Fitting a nanobody to a charged face of a BppU N-terminal domain

This site on a BppU N-terminal domain-containing protein poses a problem of mixed chemistry. Its strands place hydrophobic side chains beside both acids and bases, while the adjoining loops are rich in arginine. A binder must cover the nonpolar surface while compensating any charged groups that it takes out of water.

Target sequence: MANYEDIVIKQGTDVAIELELINADGSKKDLTNHSVSAMMKRRYQDSANDPMTQAFNSVVVTPPTDGIVTLSLTNTQTDALTTRGRYLYDVELSYTDSAGNSIISRVVEGQIEVSPSVTK

Starting nanobody sequence: EVQLVESGGGLVQPGGSLRLSCAASGGTSSSNEMGWFRQAPGKEREFVAAIDLDDGDTAYADSVKGRFTISADNSKNTAYLQMNSLKPEDTAVYYCAKPRSIHNIDWGQGTLVTVSS

Here is the predicted structure of the unmutated complex.
């Protein structure tokens, strides 16, 4: 089961969110040879083509043994989030095992509150 | 986790109306959204309607637009689905939903709606 985390971002800004991934025993999750992807959307039935649906620029922070990922959105992406309120998101890790199989796990999920820029 | 209890299902003639209720209780994780899905026998669960509890923004499936209205009473943690001009194809078990994330959704147990003459 993925860790549940709620996040706040502001519409119209560049956003960078740092997530520290911790194993159940309290140790840092080793992200060596992992890649990370994350997306957010307004409603779970929305398609990938919906303007409110955004893919994060996501990276594993060096050293990967620290268990840290950074999720970012440009101000253009956050400006497109014109529906204010809470969005759904998740973060997935992937790696290729020794047999060549793609292994995907969801490690963080939750909601993102988008604060509107009402005074623009 | 929140618990969702649906009510208001039943048997109704074509052209008739029903009002469904979904009361949320327990749990502390809150979504801004409550919604309704339905599943007819032999079919996959499909979206019906959703409402944002903070600003009242709504969404509807095309098959129900103009006939169904979703609303909410935040003081009672309850969402309502007013179903008018019911058709036999609206027959299904209706499930209340509160999404917590893209893949983690709190579901109610469902209430049966049968539209038959």
């Amino acid at each position: 089961m993925a860790n549940y985390e709620d996040i706040v971002i502001k519409q119209g800004t560049d956003v960078a969110i740092e997530l520290e991934l911790i194993n159940a025993d309290g140790s840092k999750k080793d992200l060596t040879n992992h890649s990370v992807s994350a997306m957010m959307k307004r409603r779970y039935q929305d398609s990938a083509n919906d303007p409110m649906t955004q893919a994060f620029n996501s990276v594993v922070v060096t050293p990967p043994t620290d268990g840290i990922v950074t999720l970012s959105l440009t101000n253009t992406q956050t400006d497109a989030l014109t529906t204010r309120g809470r969005y759904l998101y998740d973060v997935e890790l992937s790696y290729t095992d020794s047999a060549g199989n793609s292994i995907i796990s969801r490690v963080v999920e939750g909601q993102i509150e988008v604060s509107p820029s009402v005074t623009k | 986790e929140v618990q969702l209890v649906e009510s208001g299902g039943g048997l109704v003639q074509p052209g008739g109306s029903l009002r469904l209720s979904c009361a949320a209780s327990g749990g502390t994780s809150s979504s801004n959204e409550m919604g309704w899905f339905r599943q007819a026998p032999g079919k996959e669960r499909e979206f019906v309607a959703a409402i944002d509890l903070d600003d009242g923004d709504t969404a509807y499936a095309d098959s129900v637009k103009g006939r169904f209205t979703i609303s909410a009473d935040n003081s009672k943690n309850t969402a309502y689905l007013q179903m008018n001009s019911l058709k036999p194809e609206d027959t299904a078990v209706y499930y209340c939903a509160k999404p917590r994330s893209i893949h983690n959704i709190d579901w109610g147990q469902g209430t049966l709606v049968t539209v038959s003459s």

Numbering is sequential along each chain and follows no antibody scheme. All structures and outcomes are computed rather than measured, with the effect of each change inferred from a predicted complex. Initially, the binder's CDR3 lies across the target strands, while acids in CDR1 and CDR2 meet target R42 and R43. Every edit is made in the binder, and each variant is compared with the baseline, the best design up to that point.

1. The first variant changes H to G at position 103 in CDR3, where histidine hydrogen-bonds to target D90 and R106. Compared with the baseline, it is predicted to bind more loosely. No reliable pose emerges, plausibly because glycine removes the polar links and makes the loop more flexible.

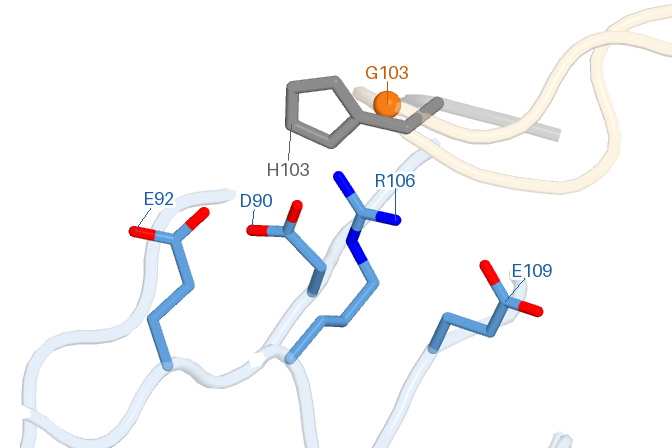
H to G at position 103 near target D90 and R106, with the old side chain gray, the new residue orange and target residues blue. Each close-up shows one of several predicted models, with close polar atoms joined by dashes; the discussion ignores those that don't recur across predictions.

2. This variant combines E to D at position 33 in CDR1 with R to N at position 100 in CDR3. Binder E33 forms a salt bridge with target R43, and the backbone of binder R100 bonds to target Y4 and Q111. Predicted affinity is essentially flat, so the baseline stays. The aspartate pairs with target R42 and R43, while the asparagine keeps Y4 but loses Q111, changes that may offset each other.

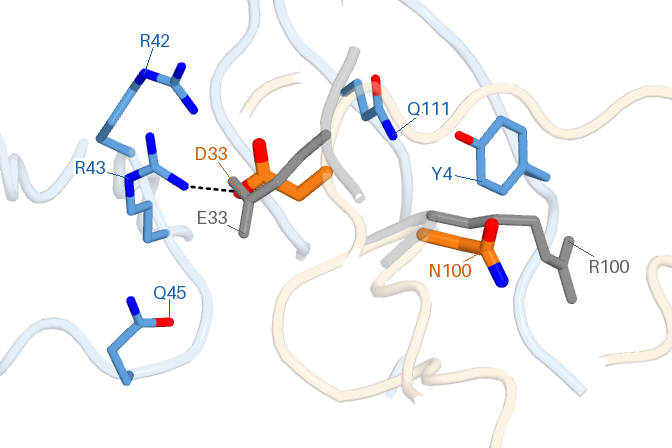
E to D at position 33 and R to N at position 100, with target Y4, R42, R43 and Q111.

3. The edits are I to L at position 102 and H to R at position 103. Isoleucine rests against target M39, K41, L88, Y89 and D90, and histidine bonds to target D90 and R106. The pair leaves modelled binding about unchanged and is set aside. Leucine loses target M39; arginine forms salt bridges with target D90 and E92, but repulsion from nearby R106 may cancel that benefit.

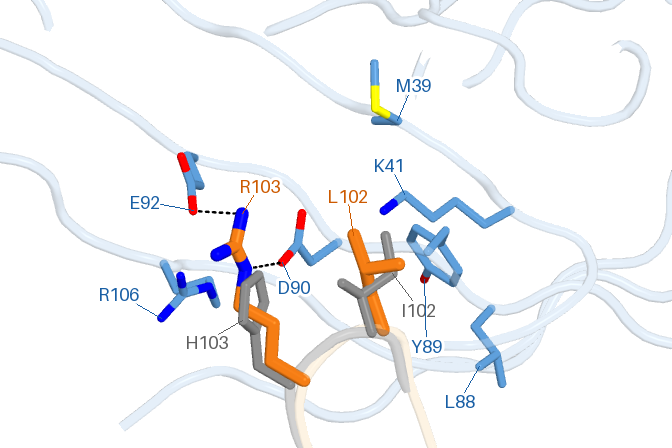
I to L at position 102 and H to R at position 103, with target M39, D90, E92 and R106.

4. Next comes I to F at position 105, a CDR3 residue lying against target Y44. Under this edit, predicted binding is better, and the variant becomes the baseline. Phenylalanine also meets Y44, and binder E33 gains hydrogen bonds to target Q45 and the Y44 backbone, although some neighbouring contacts disappear. Aromatic packing or this local rearrangement could account for the gain.

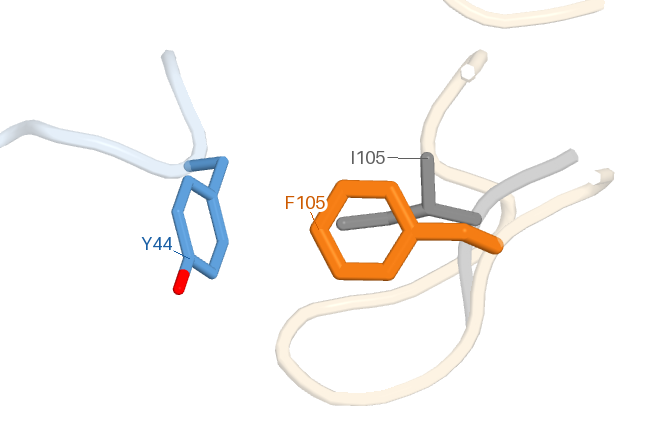
I to F at position 105, with target Y44.

5. The edit is D to E at position 55 in CDR2, where the baseline aspartate forms a salt bridge with target R43. The model gives tighter binding, and the edit is carried forward. The longer glutamate touches target T83 instead, and binder P99 loses a backbone bond to target Q111. These contacts do not explain the improvement.

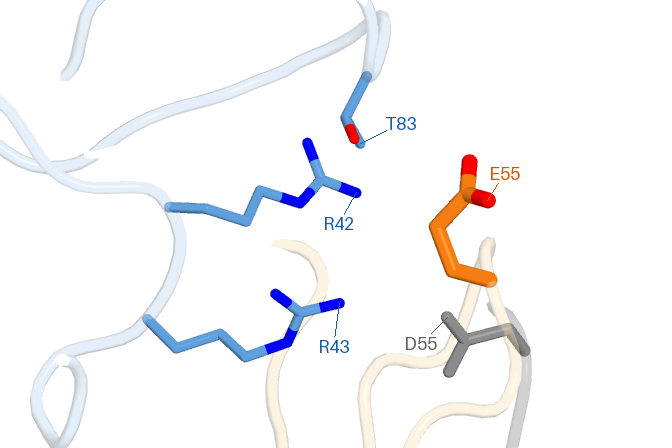
D to E at position 55, with target R42, R43 and T83.

6. This variant changes F to I at position 105, replacing the ring that contacts target Y44. Computed affinity goes down, so phenylalanine stays. Isoleucine still reaches Y44, but binder E33 trades its hydrogen bonds to target Y44 and Q45 for a salt bridge with R43. Position 105 thus appears to influence how the neighbouring polar groups settle.

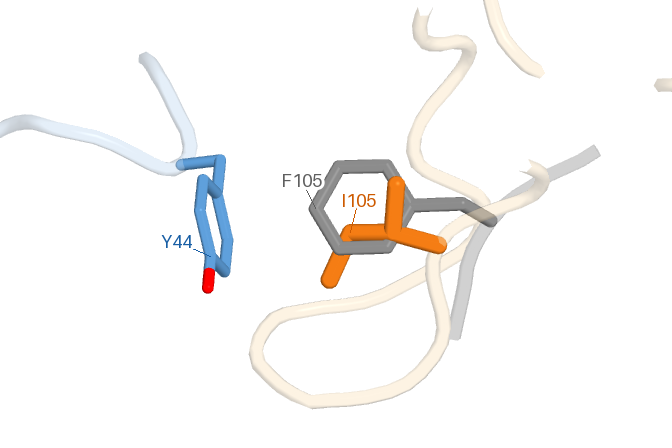
F to I at position 105, with target Y44.

7. Two edits come together: D to Y at position 57 in CDR2 and P to Y at position 99 in CDR3. The aspartate pairs with target R43, and the proline contacts target L88. The combination greatly weakens predicted binding and is discarded. The model cannot place this binder with confidence; lost charge pairing, crowding or the loss of proline's rigidity could each contribute.

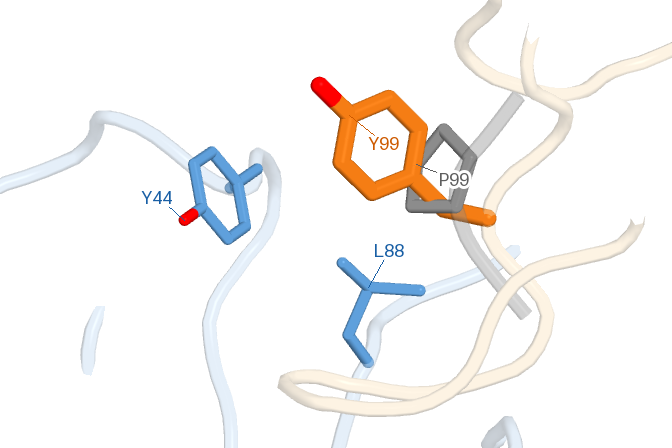
P to Y at position 99, with target Y44 and L88.

8. The edits are S to V at position 29 in CDR1 and R to D at position 100. Serine only grazes target D6 and R86, while the arginine backbone bonds to target Y4 and Q111. Under these edits, modelled binding is far worse, and neither is kept. Valine contacts target R86 and both backbone bonds survive, so the contacts offer no explanation. An added acid in a loop lying against target E109 may be unfavorable, although its effect is not isolated.

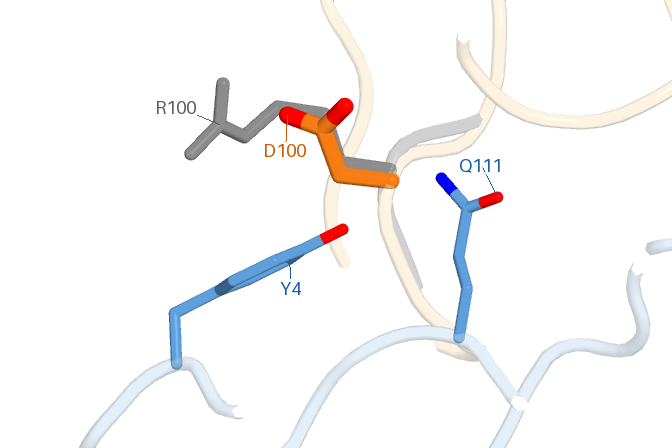
R to D at position 100, with target Y4 and Q111.

9. This variant changes S to A at position 101, I to Y at position 102 and F to I at position 105. Serine hydrogen-bonds to target E109, isoleucine contacts target K41 and L88 through D90, and phenylalanine meets target Y44. Together the edits produce tighter predicted binding, and all enter the baseline. Alanine lies against target E109 and G110 without the hydrogen bond. Tyrosine extends the packing to target M39 and M40, and its backbone bonds to K41 and the Y89 backbone. Because isoleucine at 105 alone is unfavorable in variant 6, the gain probably comes from the other edits, with tyrosine's broader fit a plausible source.

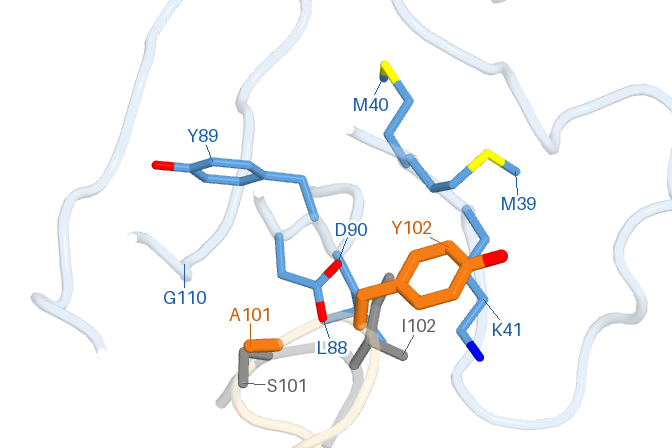
S to A at position 101 and I to Y at position 102, with target M39, M40, K41, Y89 and G110.

10. The edits are S to A at position 31 in CDR1 and A to I at position 101. Serine brushes target Q111, and alanine sits against target E109 and G110. Predicted affinity falls sharply, and the baseline stands. No dependable pose is found. A branched side chain may not fit so close to the target strand, though the CDR1 edit could also matter.

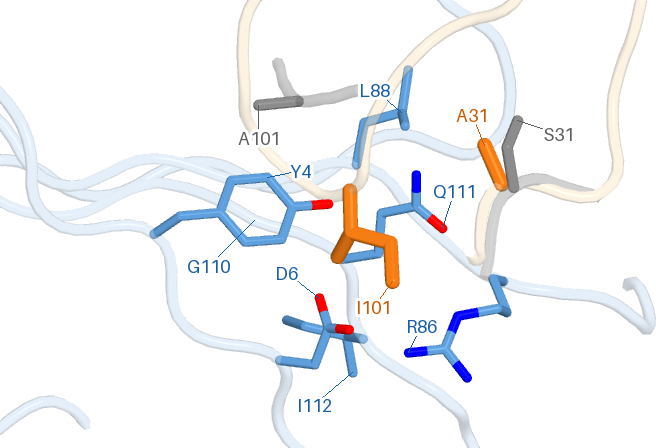
S to A at position 31 and A to I at position 101, laid onto the baseline pose, with target L88, G110 and Q111.

11. The single edit is N to Y at position 32, a CDR1 residue resting on target R86. It leaves computed binding much the same and is not adopted. Tyrosine also rests on R86, while binder S30 loses its backbone bond to that residue. Extra bulk here seems to bring no net benefit.

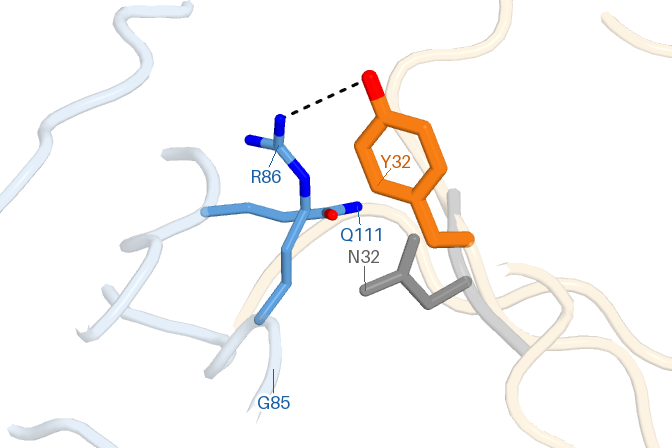
N to Y at position 32, with target G85, R86 and Q111.

12. This variant pairs N to G at position 32 with R to K at position 100. Asparagine contacts target R86, and the arginine backbone bonds to target Y4 and Q111. Under these edits, binding is predicted to be better, and both are retained. Lysine preserves the bonds and the positive charge, glycine makes only marginal contact with R86, and binder S30 loses its bond there. The contacts do not show why the pair helps.

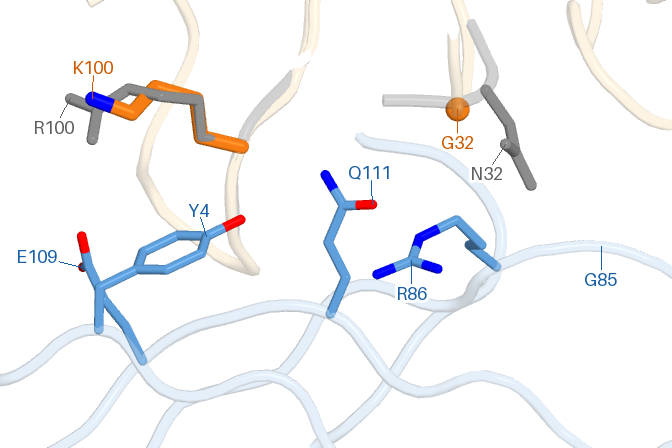
N to G at position 32 and R to K at position 100, with target Y4, R86 and Q111.

13. The edits are G to N at position 32, D to N at position 57 and P to V at position 99. Glycine skims target R86, aspartate pairs with target R42 and R43, and proline contacts target Y44, L88 and Q111. Relative to the baseline, expected binding is looser, so all are dropped. Binder N32 rests on R86 and valine keeps proline's contacts, but binder N57 replaces the salt bridges with neutral hydrogen bonds. Binder Y102 also loses its backbone bond to target Y89, and either loss could contribute.

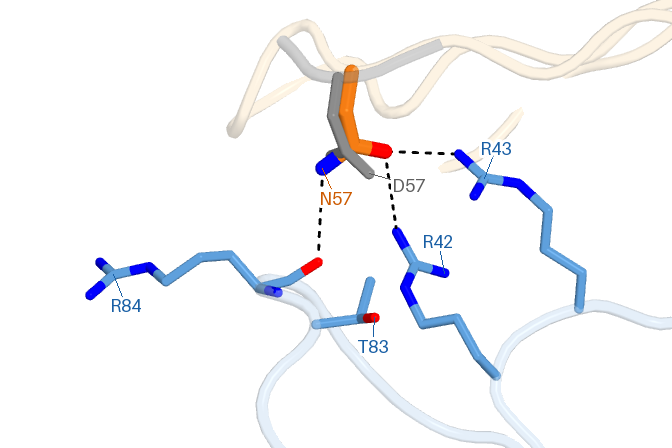
D to N at position 57, with target R42, R43, T83 and R84.

14. Here the edits are A to S at position 101 and Y to V at position 102. Alanine contacts target E109 and G110, while tyrosine spans target M39 to K41 and L88 to D90. Modelled affinity drops steeply, and the baseline is kept. Serine regains its bond to E109, but valine loses M39, M40 and both backbone bonds. Since the starting design accommodates serine, the smaller residue at 102 is the likelier cause.

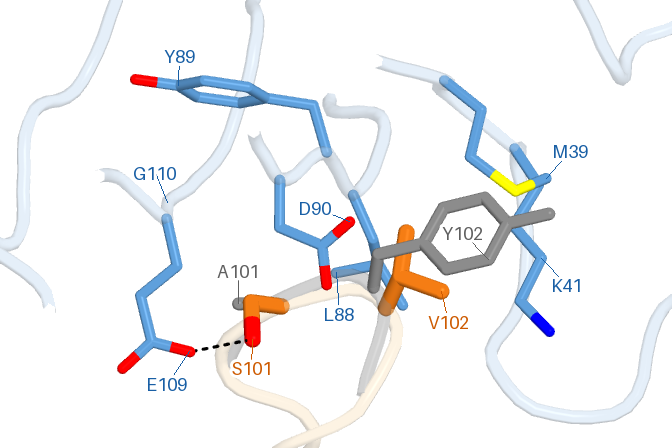
A to S at position 101 and Y to V at position 102, with target M39, K41, Y89 and E109.

15. This variant changes P to G at position 99 and K to Y at position 100. Proline lies against target Y44 and L88, both backbones bond to target Q111, and that of lysine also bonds to target Y4. The pair is predicted to weaken binding greatly and is rejected. The pose becomes uncertain, perhaps because glycine loosens the loop or tyrosine substitutes poorly for a flexible base.

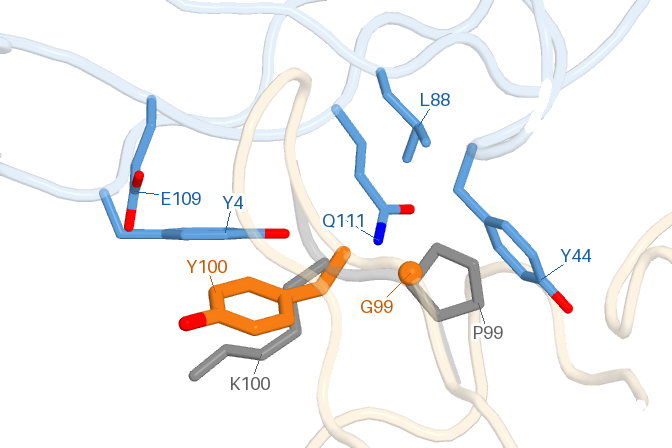
P to G at position 99 and K to Y at position 100, with target Y4, Y44, L88 and Q111.

16. The edits are Y to D at position 102 and H to W at position 103. Tyrosine covers the patch around target L88 and Y89, and histidine bonds to target D90 and R106. Under these edits, computed binding is far worse, and the baseline holds. No credible pose results. Aspartate would bring like charge beside D90, and tryptophan may be too bulky for its polar surroundings.

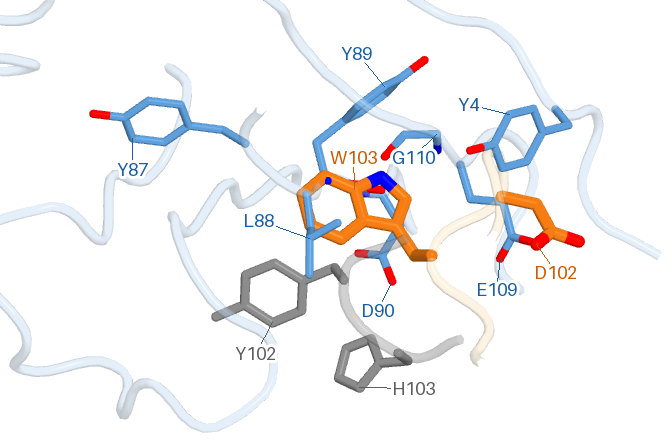
Y to D at position 102 and H to W at position 103, laid onto the baseline pose, with target L88, Y89, D90 and E109.

17. This variant combines G to E at position 32, A to Y at position 101 and I to T at position 105. The old residues touch, respectively, target R86 (lightly), E109 and G110, and Y44. Predicted binding is much looser than in the baseline, and the edits are discarded. Without a trustworthy pose the cause is uncertain, but crowding at 101 would agree with variant 10.

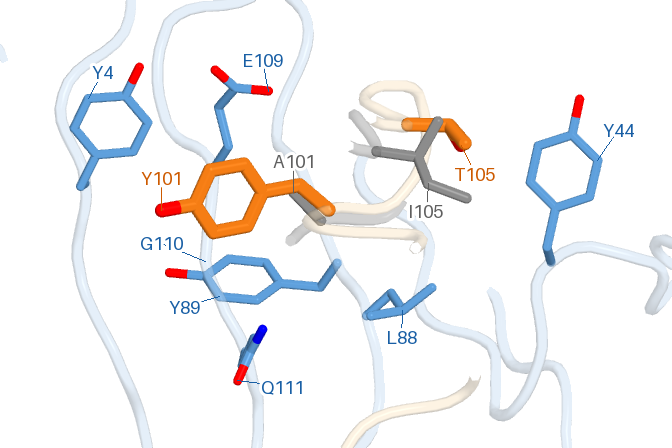
A to Y at position 101 and I to T at position 105, with target Y44, E109 and G110.

The best design overall is variant 12, which has a confidently modelled interface and is predicted to bind far better than the start. It carries N to G at position 32, D to E at 55, R to K at 100, S to A at 101 and I to Y at 102.

Final sequence: EVQLVESGGGLVQPGGSLRLSCAASGGTSSSGEMGWFRQAPGKEREFVAAIDLDEGDTAYADSVKGRFTISADNSKNTAYLQMNSLKPEDTAVYYCAKPKAYHNIDWGQGTLVTVSS

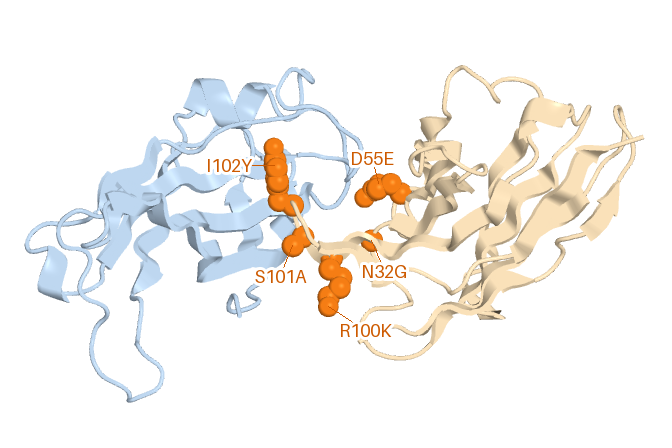
The whole final complex, with the target pale blue, the binder pale orange and side chains that differ from the start as orange spheres.

The predictions favor a CDR3 fitted closely to the target strands. They prefer tyrosine at binder position 102, covering target M39 to K41 and L88 to D90, between a small residue at 101 against target G110 and a hydrogen-bonding residue at 103 facing target D90 and R106. Proline at 99 and a hydrophobic residue at 105 cover target Y44, while lysine at 100 offers its backbone to target Y4 and Q111. Acids at binder positions 33, 52, 55 and 57 complement target R42, R43 and R84.

The predictions disfavor glycine at 103 and, less certainly because these edits come in combinations, bulk at 101, a small or acidic residue at 102, an acid at 100, and replacement of binder D57 or P99.